Student: A tyrosine on one of the target's helices meets both helix 1 and helix 4 of this 87-residue minibinder. The target is a DUF7674 domain-containing protein from Chryseobacterium.

Target sequence: MNHTEAVAEIIKVIPETKEEFQESYKTKSPYMVINVFTRQIKKLIRDNDQKILLKSIRKMNQLYNKGDQALKNAIENIFIYSLDSFTFSSEPAYKKMIFDKMSLSLQNNYLHQVYKSGI

Starting binder: SDEEKRAEILRLFEELSKLVAAKEIDVKRAREIFSRIKELFKALGFELEEKDFELIEKFFKVPEKDKRSMLKEVARMLLHKFLEYID

Backbone model:
Amino acid sequence: MNHTEAVAEIIKVIPETKEEFQESYKTKSPYMVINVFTRQIKKLIRDNDQKILLKSIRKMNQLYNKGDQALKNAIENIFIYSLDSFTFSSEPAYKKMIFDKMSLSLQNNYLHQVYKSGI
Amino acid sequence: SDEEKRAEILRLFEELSKLVAAKEIDVKRAREIFSRIKELFKALGFELEEKDFELIEKFFKVPEKDKRSMLKEVARMLLHKFLEYID
């Protein structure tokens, strides 16, 4: 799955992203595609929209599992890297709900980033 | 144009990802990419901070066993500087 296919998958979960993805440069790079999706997830967390949030995390798991290396790199370096920042003020149970919804592969990448500083 | 500069930056980030994944770290190519990204950032109207330049210099100084990890850190720093600019 490349970033162009990922756009279609993101719109299925968050239809509002269709308008943002009409800006041409936002669909031309896996980094821009994942940046859009990550900003929307941050908004869902702020707005406490748990139903769409959990669907979005499930979609992120699918993108990571089926994505090409460029898409996987974007997810790791944007979504996973930013996760603590956009959950900073969340209740511990809410943070745990988000983490527990992530696939084992995403959880492992997160733990590697948080608890290690290079190997 | 600025749009062309942004597009080139995004292509250079994709190339950095390939360098990170390669069997051996191509330090010469990494230097060329870092220099080009710095030029493009400046042309778009923003510059890296001193701490960012220090991270880039650290990449060149670390032993071979640490080059891959440090390249990942530099690439991620550059990516987030760019994302902050466009957001």

How are changes to the binder judged?

Tutor: Structures and binding outcomes alike come from computed models of the complex, not from measurements. Your tyrosine is the target's Tyr31.

Student: Would a variant changing leucine 10 to tyrosine, phenylalanine 13 to methionine and leucine 79 to isoleucine bind better or worse than the starting design?

Tutor: Far worse, by prediction. Originally, Leu10 rests against the target's Ser29 and Met32, Phe13 against Tyr31, and Leu79 against Tyr31 and Ile78. The variant cannot be placed reliably on the target, and no single change can be blamed.

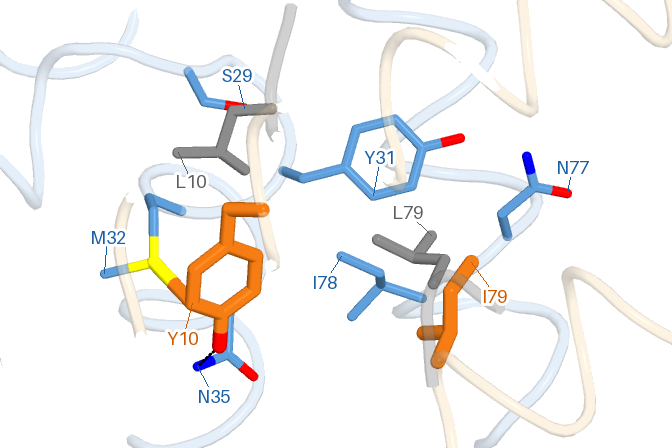
Leucine 10 to tyrosine and leucine 79 to isoleucine, with old side chains gray, new ones orange, and target residues, including Tyr31, Met32 and Ile78, blue. The close-ups each come from a single predicted structure, whose polar contacts are dashed; a bond that most other predictions lack is treated as absent in the text.

Student: Does leucine 10 to phenylalanine make a stronger or weaker binder?

Tutor: A weaker one, as modelled. The ring keeps the target's Ser29 and Met32 and adds Tyr31, but binder Arg76 stops touching target Asn77. Perhaps the extra bulk shifts how the binder sits.

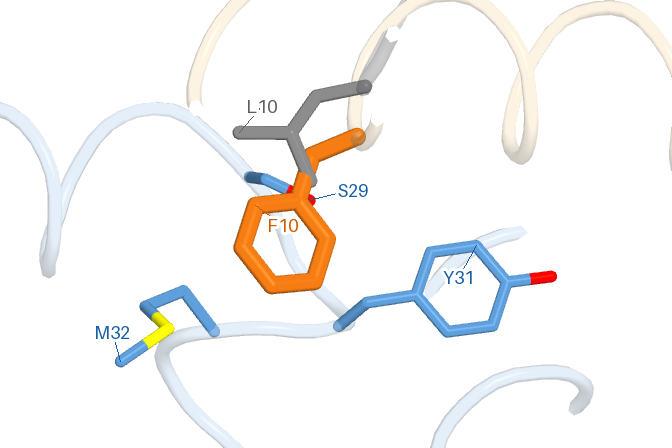
Leucine 10 to phenylalanine, beside target Ser29, Tyr31 and Met32.

Student: Suppose we change alanine 7 to leucine. What happens?

Tutor: Predicted binding improves, making this the current lead. Alanine has no steady contact from its place on helix 1, whereas leucine reaches the target's Tyr25 and Lys28, probably covering their nonpolar surfaces. Binder Glu3 also settles against Tyr25.

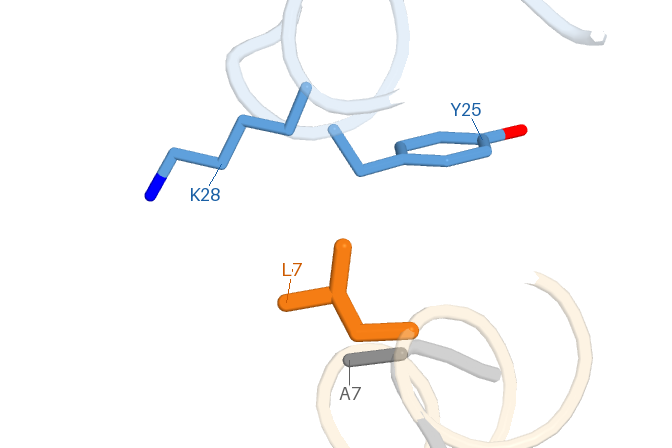
Alanine 7 to leucine, beside target Tyr25 and Lys28.

Student: What is the expected effect on affinity of serine 69 to glutamate?

Tutor: None to speak of, so the lead stays. On helix 4, either side chain only grazes the target's Lys116, despite glutamate's complementary charge.

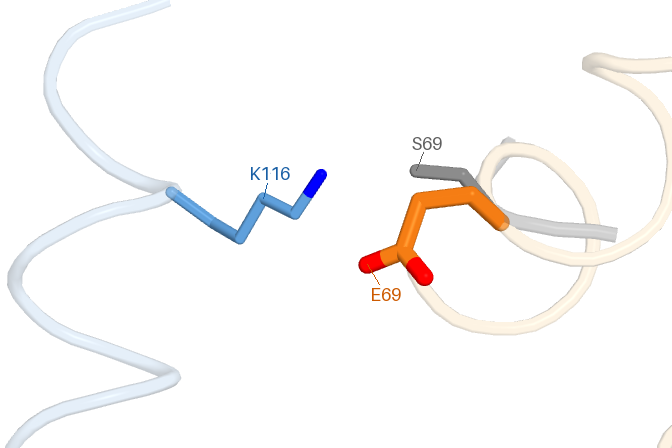
Serine 69 to glutamate, near target Lys116.

Student: Tell me whether leucine 10 to asparagine, glutamate 14 to leucine and histidine 80 to asparagine leave the design binding the target better or worse.

Tutor: Far worse in the prediction. Asn10 hydrogen-bonds to the backbone of target Tyr25 but gives up Met32. Position 14 trades target Tyr31 for Ser29, and position 80 loses its hydrogen bond to the backbone of target Asn77. Any of these losses may contribute.

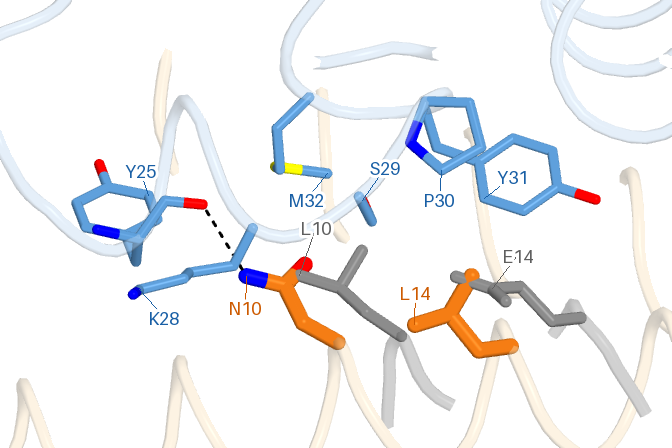
Leucine 10 to asparagine and glutamate 14 to leucine, near target Tyr25, Ser29, Pro30, Tyr31 and Met32.

Student: Would the arginine 76 to tryptophan variant bind better or worse than the current lead?

Tutor: Much worse, as computed. Arginine, on helix 4, lies against the target's Asn77 and Tyr81 and hydrogen-bonds to Gln113. Tryptophan still touches them, bonding to Asn77 instead, but binder Phe13 loses target Tyr31. The rigid ring may fit poorly where a flexible, charged chain lay.

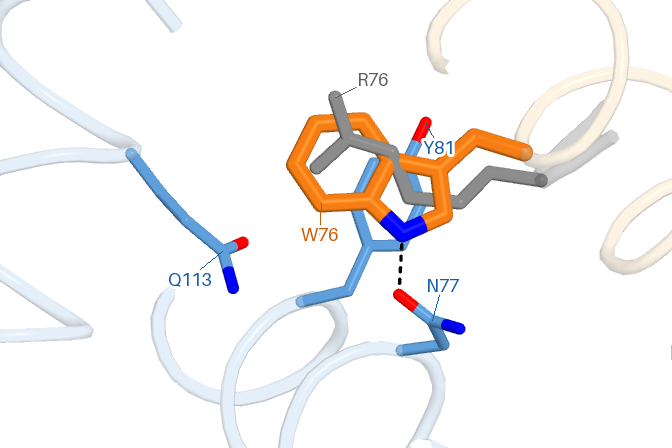
Arginine 76 to tryptophan, with target Asn77, Tyr81 and Gln113.

Student: Is the histidine 80 to valine variant stronger or weaker?

Tutor: Predicted to be weaker. Valine keeps contact with the target's Tyr81, but its side chain cannot hydrogen-bond to the backbone of Asn77, which probably explains the drop.

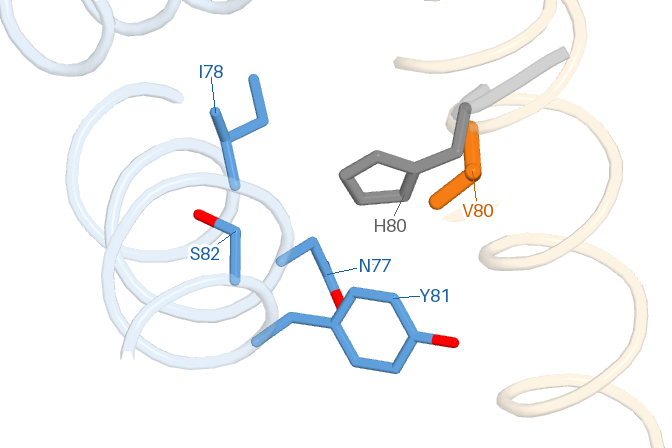
Histidine 80 to valine, near target Asn77, Ile78 and Tyr81.

Student: Suppose serine 69 to glutamate, glutamate 84 to aspartate and isoleucine 86 to valine come together.

Tutor: Modelled binding improves, and all three enter the current lead. Position 69 still grazes the target's Lys116, 84 has no steady partner, and 86 stays against Met32. Binder Ser17 moves its hydrogen bond from target Tyr31 to Asn73. These contacts do not clearly explain the gain.

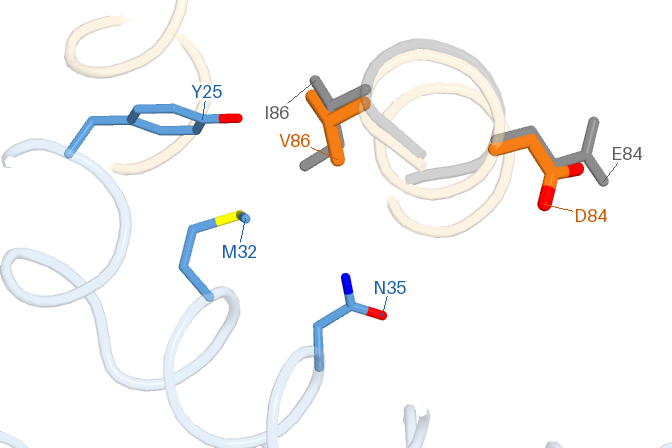
Isoleucine 86 to valine and glutamate 84 to aspartate, with target Tyr25, Met32 and Asn35.

Student: How should affinity respond to glutamate 14 to serine, glutamate 69 to leucine and phenylalanine 82 to valine?

Tutor: A large decrease is expected. Glu14 lies against the target's Pro30 and Tyr31, whereas serine merely brushes Tyr31. Leu69 remains marginal at target Lys116, and position 82 loses its faint touch on Met32. Binder Glu3 loses its bond to target Ser24, and binder Arg6 leaves Tyr25. New contacts elsewhere, with target Tyr31 and Asn77, apparently fail to compensate.

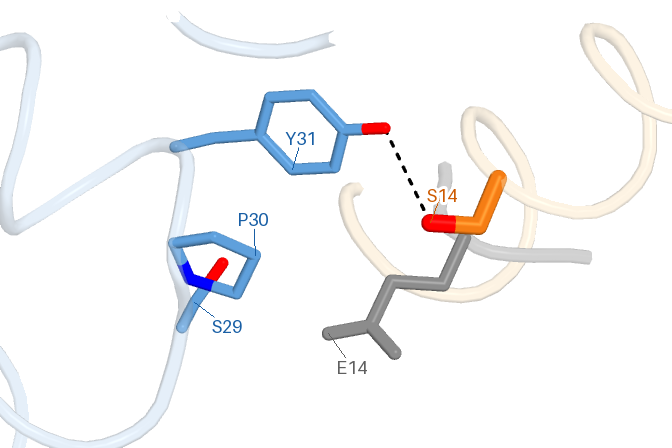
Glutamate 14 to serine, near target Ser29, Pro30 and Tyr31.

Student: With leucine 7 to glutamate, does the design bind the target better or worse?

Tutor: Worse, by prediction. Glutamate forms a salt bridge with the target's Lys28, but both it and binder Glu3 lose contact with Tyr25. Covering that ring seems worth more than pairing the charges.

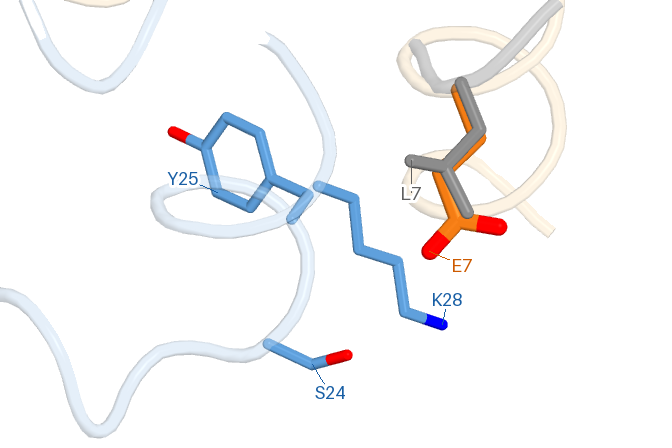
Leucine 7 to glutamate, beside target Ser24, Tyr25 and Lys28.

Student: Would the phenylalanine 13 to leucine variant bind better or worse?

Tutor: Better, as modelled, and it becomes the current lead. Both side chains rest on the target's Tyr31. Binder Arg76 gains a hydrogen bond to target Asn77, while binder Ser17 loses its bond to Asn73. The smaller leucine may let helix 1 seat more comfortably.

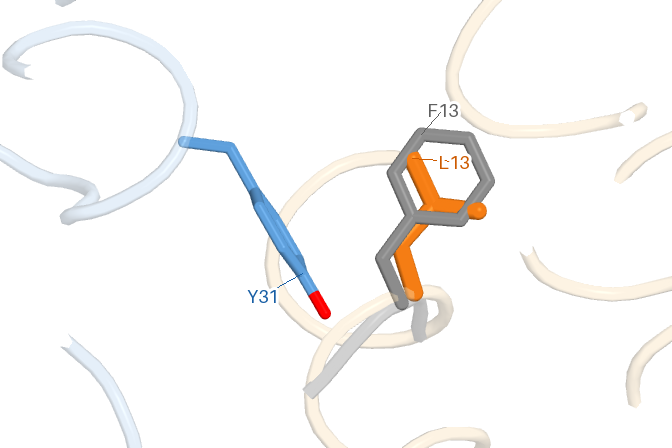
Phenylalanine 13 to leucine, beside target Tyr31.

Student: Does leucine 13 to tyrosine give a stronger or weaker binder?

Tutor: A weaker one in the prediction. Contact with the target's Tyr31 persists, and binder Ser17 even regains a hydrogen bond to it. The contacts don't explain this, though leucine has now outdone both aromatic rings here.

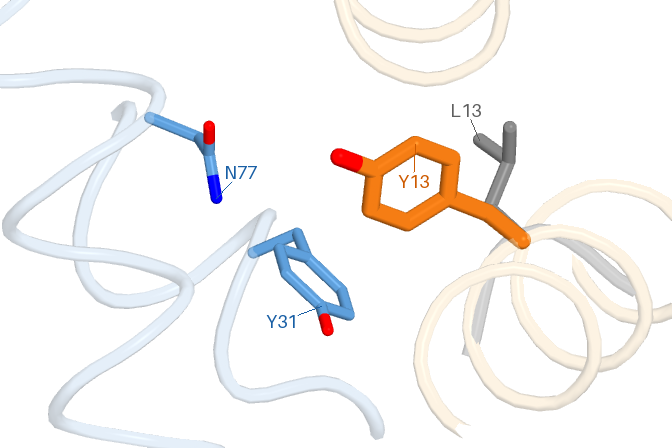
Leucine 13 to tyrosine, with target Tyr31 and Asn77.

Student: Suppose we change glutamate 3 to lysine, arginine 76 to proline and phenylalanine 82 to tyrosine.

Tutor: Predicted binding weakens sharply. Position 3 lets go of the target's Ser24 and Tyr25, and binder Arg6 also leaves Tyr25. Pro76 keeps target Tyr81 but loses Asn77, while position 82 still only skims Met32. Proline may also distort helix 4, but its share cannot be separated.

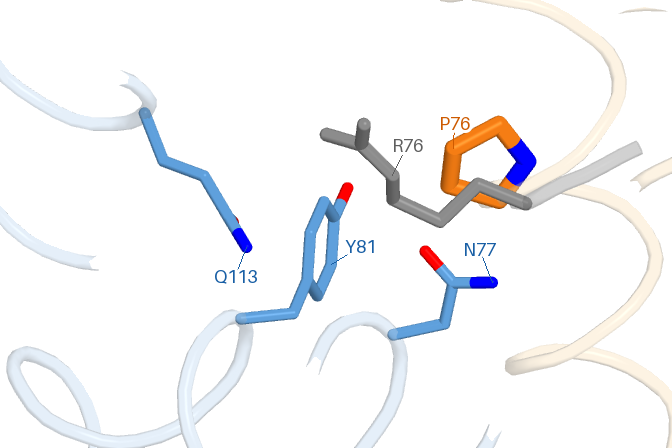
Arginine 76 to proline, with target Asn77, Tyr81 and Gln113.

Student: What is expected of affinity with leucine 10 to asparagine alone?

Tutor: A predicted decrease. In the current lead, Leu10 spans the target's Ser29, Tyr31 and Met32, and asparagine retains only Ser29. A polar amide probably suits that greasy patch poorly. Among other shifts, binder Arg76 loses its hydrogen bond to target Asn77.

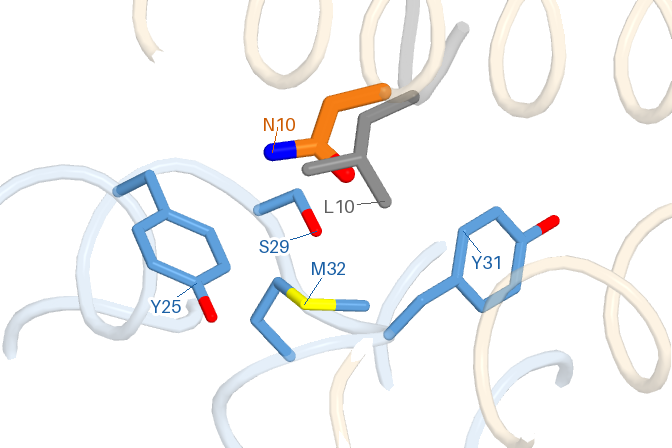
Leucine 10 to asparagine, near target Ser29, Tyr31 and Met32.

Student: Tell me whether the valine 86 to methionine variant binds better or worse than the current lead.

Tutor: Worse, as computed. Valine, at the end of helix 4, touches the target's Tyr25 and Met32, and methionine keeps only Tyr25. Binder Asp87 loses its hydrogen bond to target Asn35 and its close packing with Arg39, and binder Arg6 leaves Tyr25. The longer chain may displace the binder's tail.

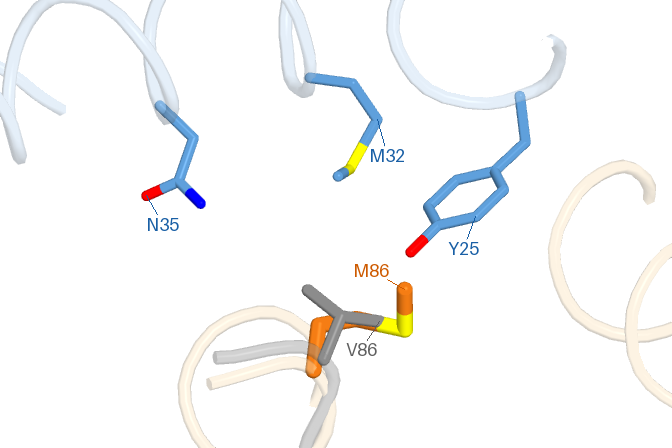
Valine 86 to methionine, with target Tyr25, Met32 and Asn35.

Student: Would the glutamate 14 to methionine variant bind better or worse?

Tutor: Neither; predicted binding is about the same, so the lead stays. Methionine keeps the target's Tyr31 and adds Pro30 and Ala70, a reminder that wider contact need not help.

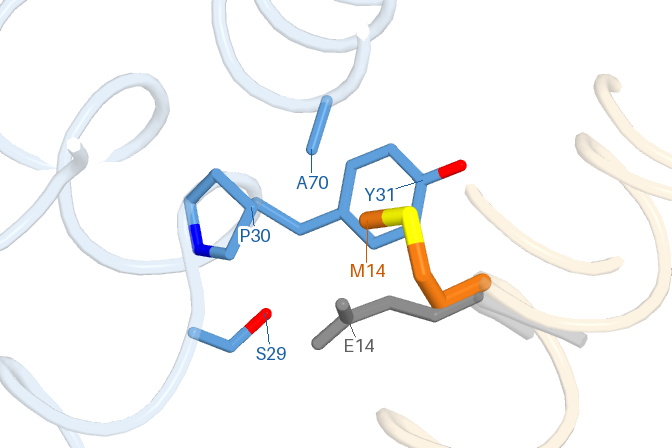
Glutamate 14 to methionine, near target Pro30, Tyr31 and Ala70.

Student: Which design is best overall?

Tutor: The current lead, predicted to bind far better than the start, with a confidently modelled interface. It carries alanine 7 to leucine, phenylalanine 13 to leucine, serine 69 to glutamate, glutamate 84 to aspartate and isoleucine 86 to valine.

Final binder: SDEEKRLEILRLLEELSKLVAAKEIDVKRAREIFSRIKELFKALGFELEEKDFELIEKFFKVPEKDKREMLKEVARMLLHKFLDYVD

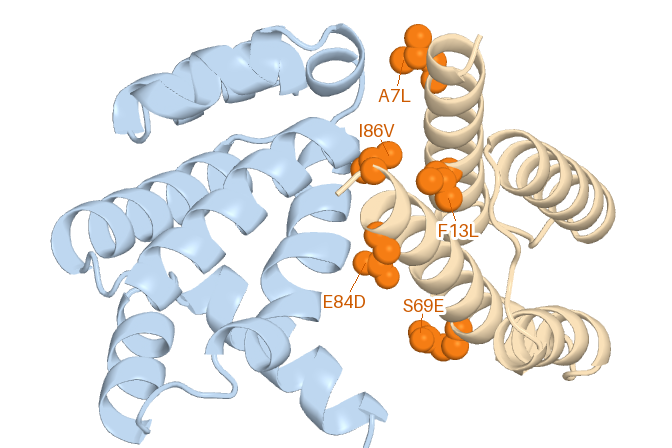
The whole final complex, with the target pale blue, the binder pale orange and side chains that differ from the start as orange spheres.

Student: So what does this target want from a binder?

Tutor: The predictions favor medium-sized nonpolar side chains along helix 1: Leu7 on the target's Tyr25 and Lys28, Leu10 across Ser29, Tyr31 and Met32, and Leu13 on Tyr31. On helix 4 they favor Arg76 and His80, which hydrogen-bond to target Asn77 while lying against Tyr81, and a compact Val86 by target Met32.

Binder Leu79 and Leu83 cover target Ile78, and the binder's acidic Glu3, Glu69 and Asp87 meet target Ser24, Lys116 and Arg39 respectively, though no variant shows an individual benefit from these. Position 14 accepts glutamate or methionine.

The predictions argue against aromatic rings at binder positions 10, 13 and 76, asparagine at 10, glutamate at 7, valine at 80, methionine at 86 and, less certainly, proline at 76. They appear to reward side chains that fit the target's nonpolar patches while preserving the nearby hydrogen bonds.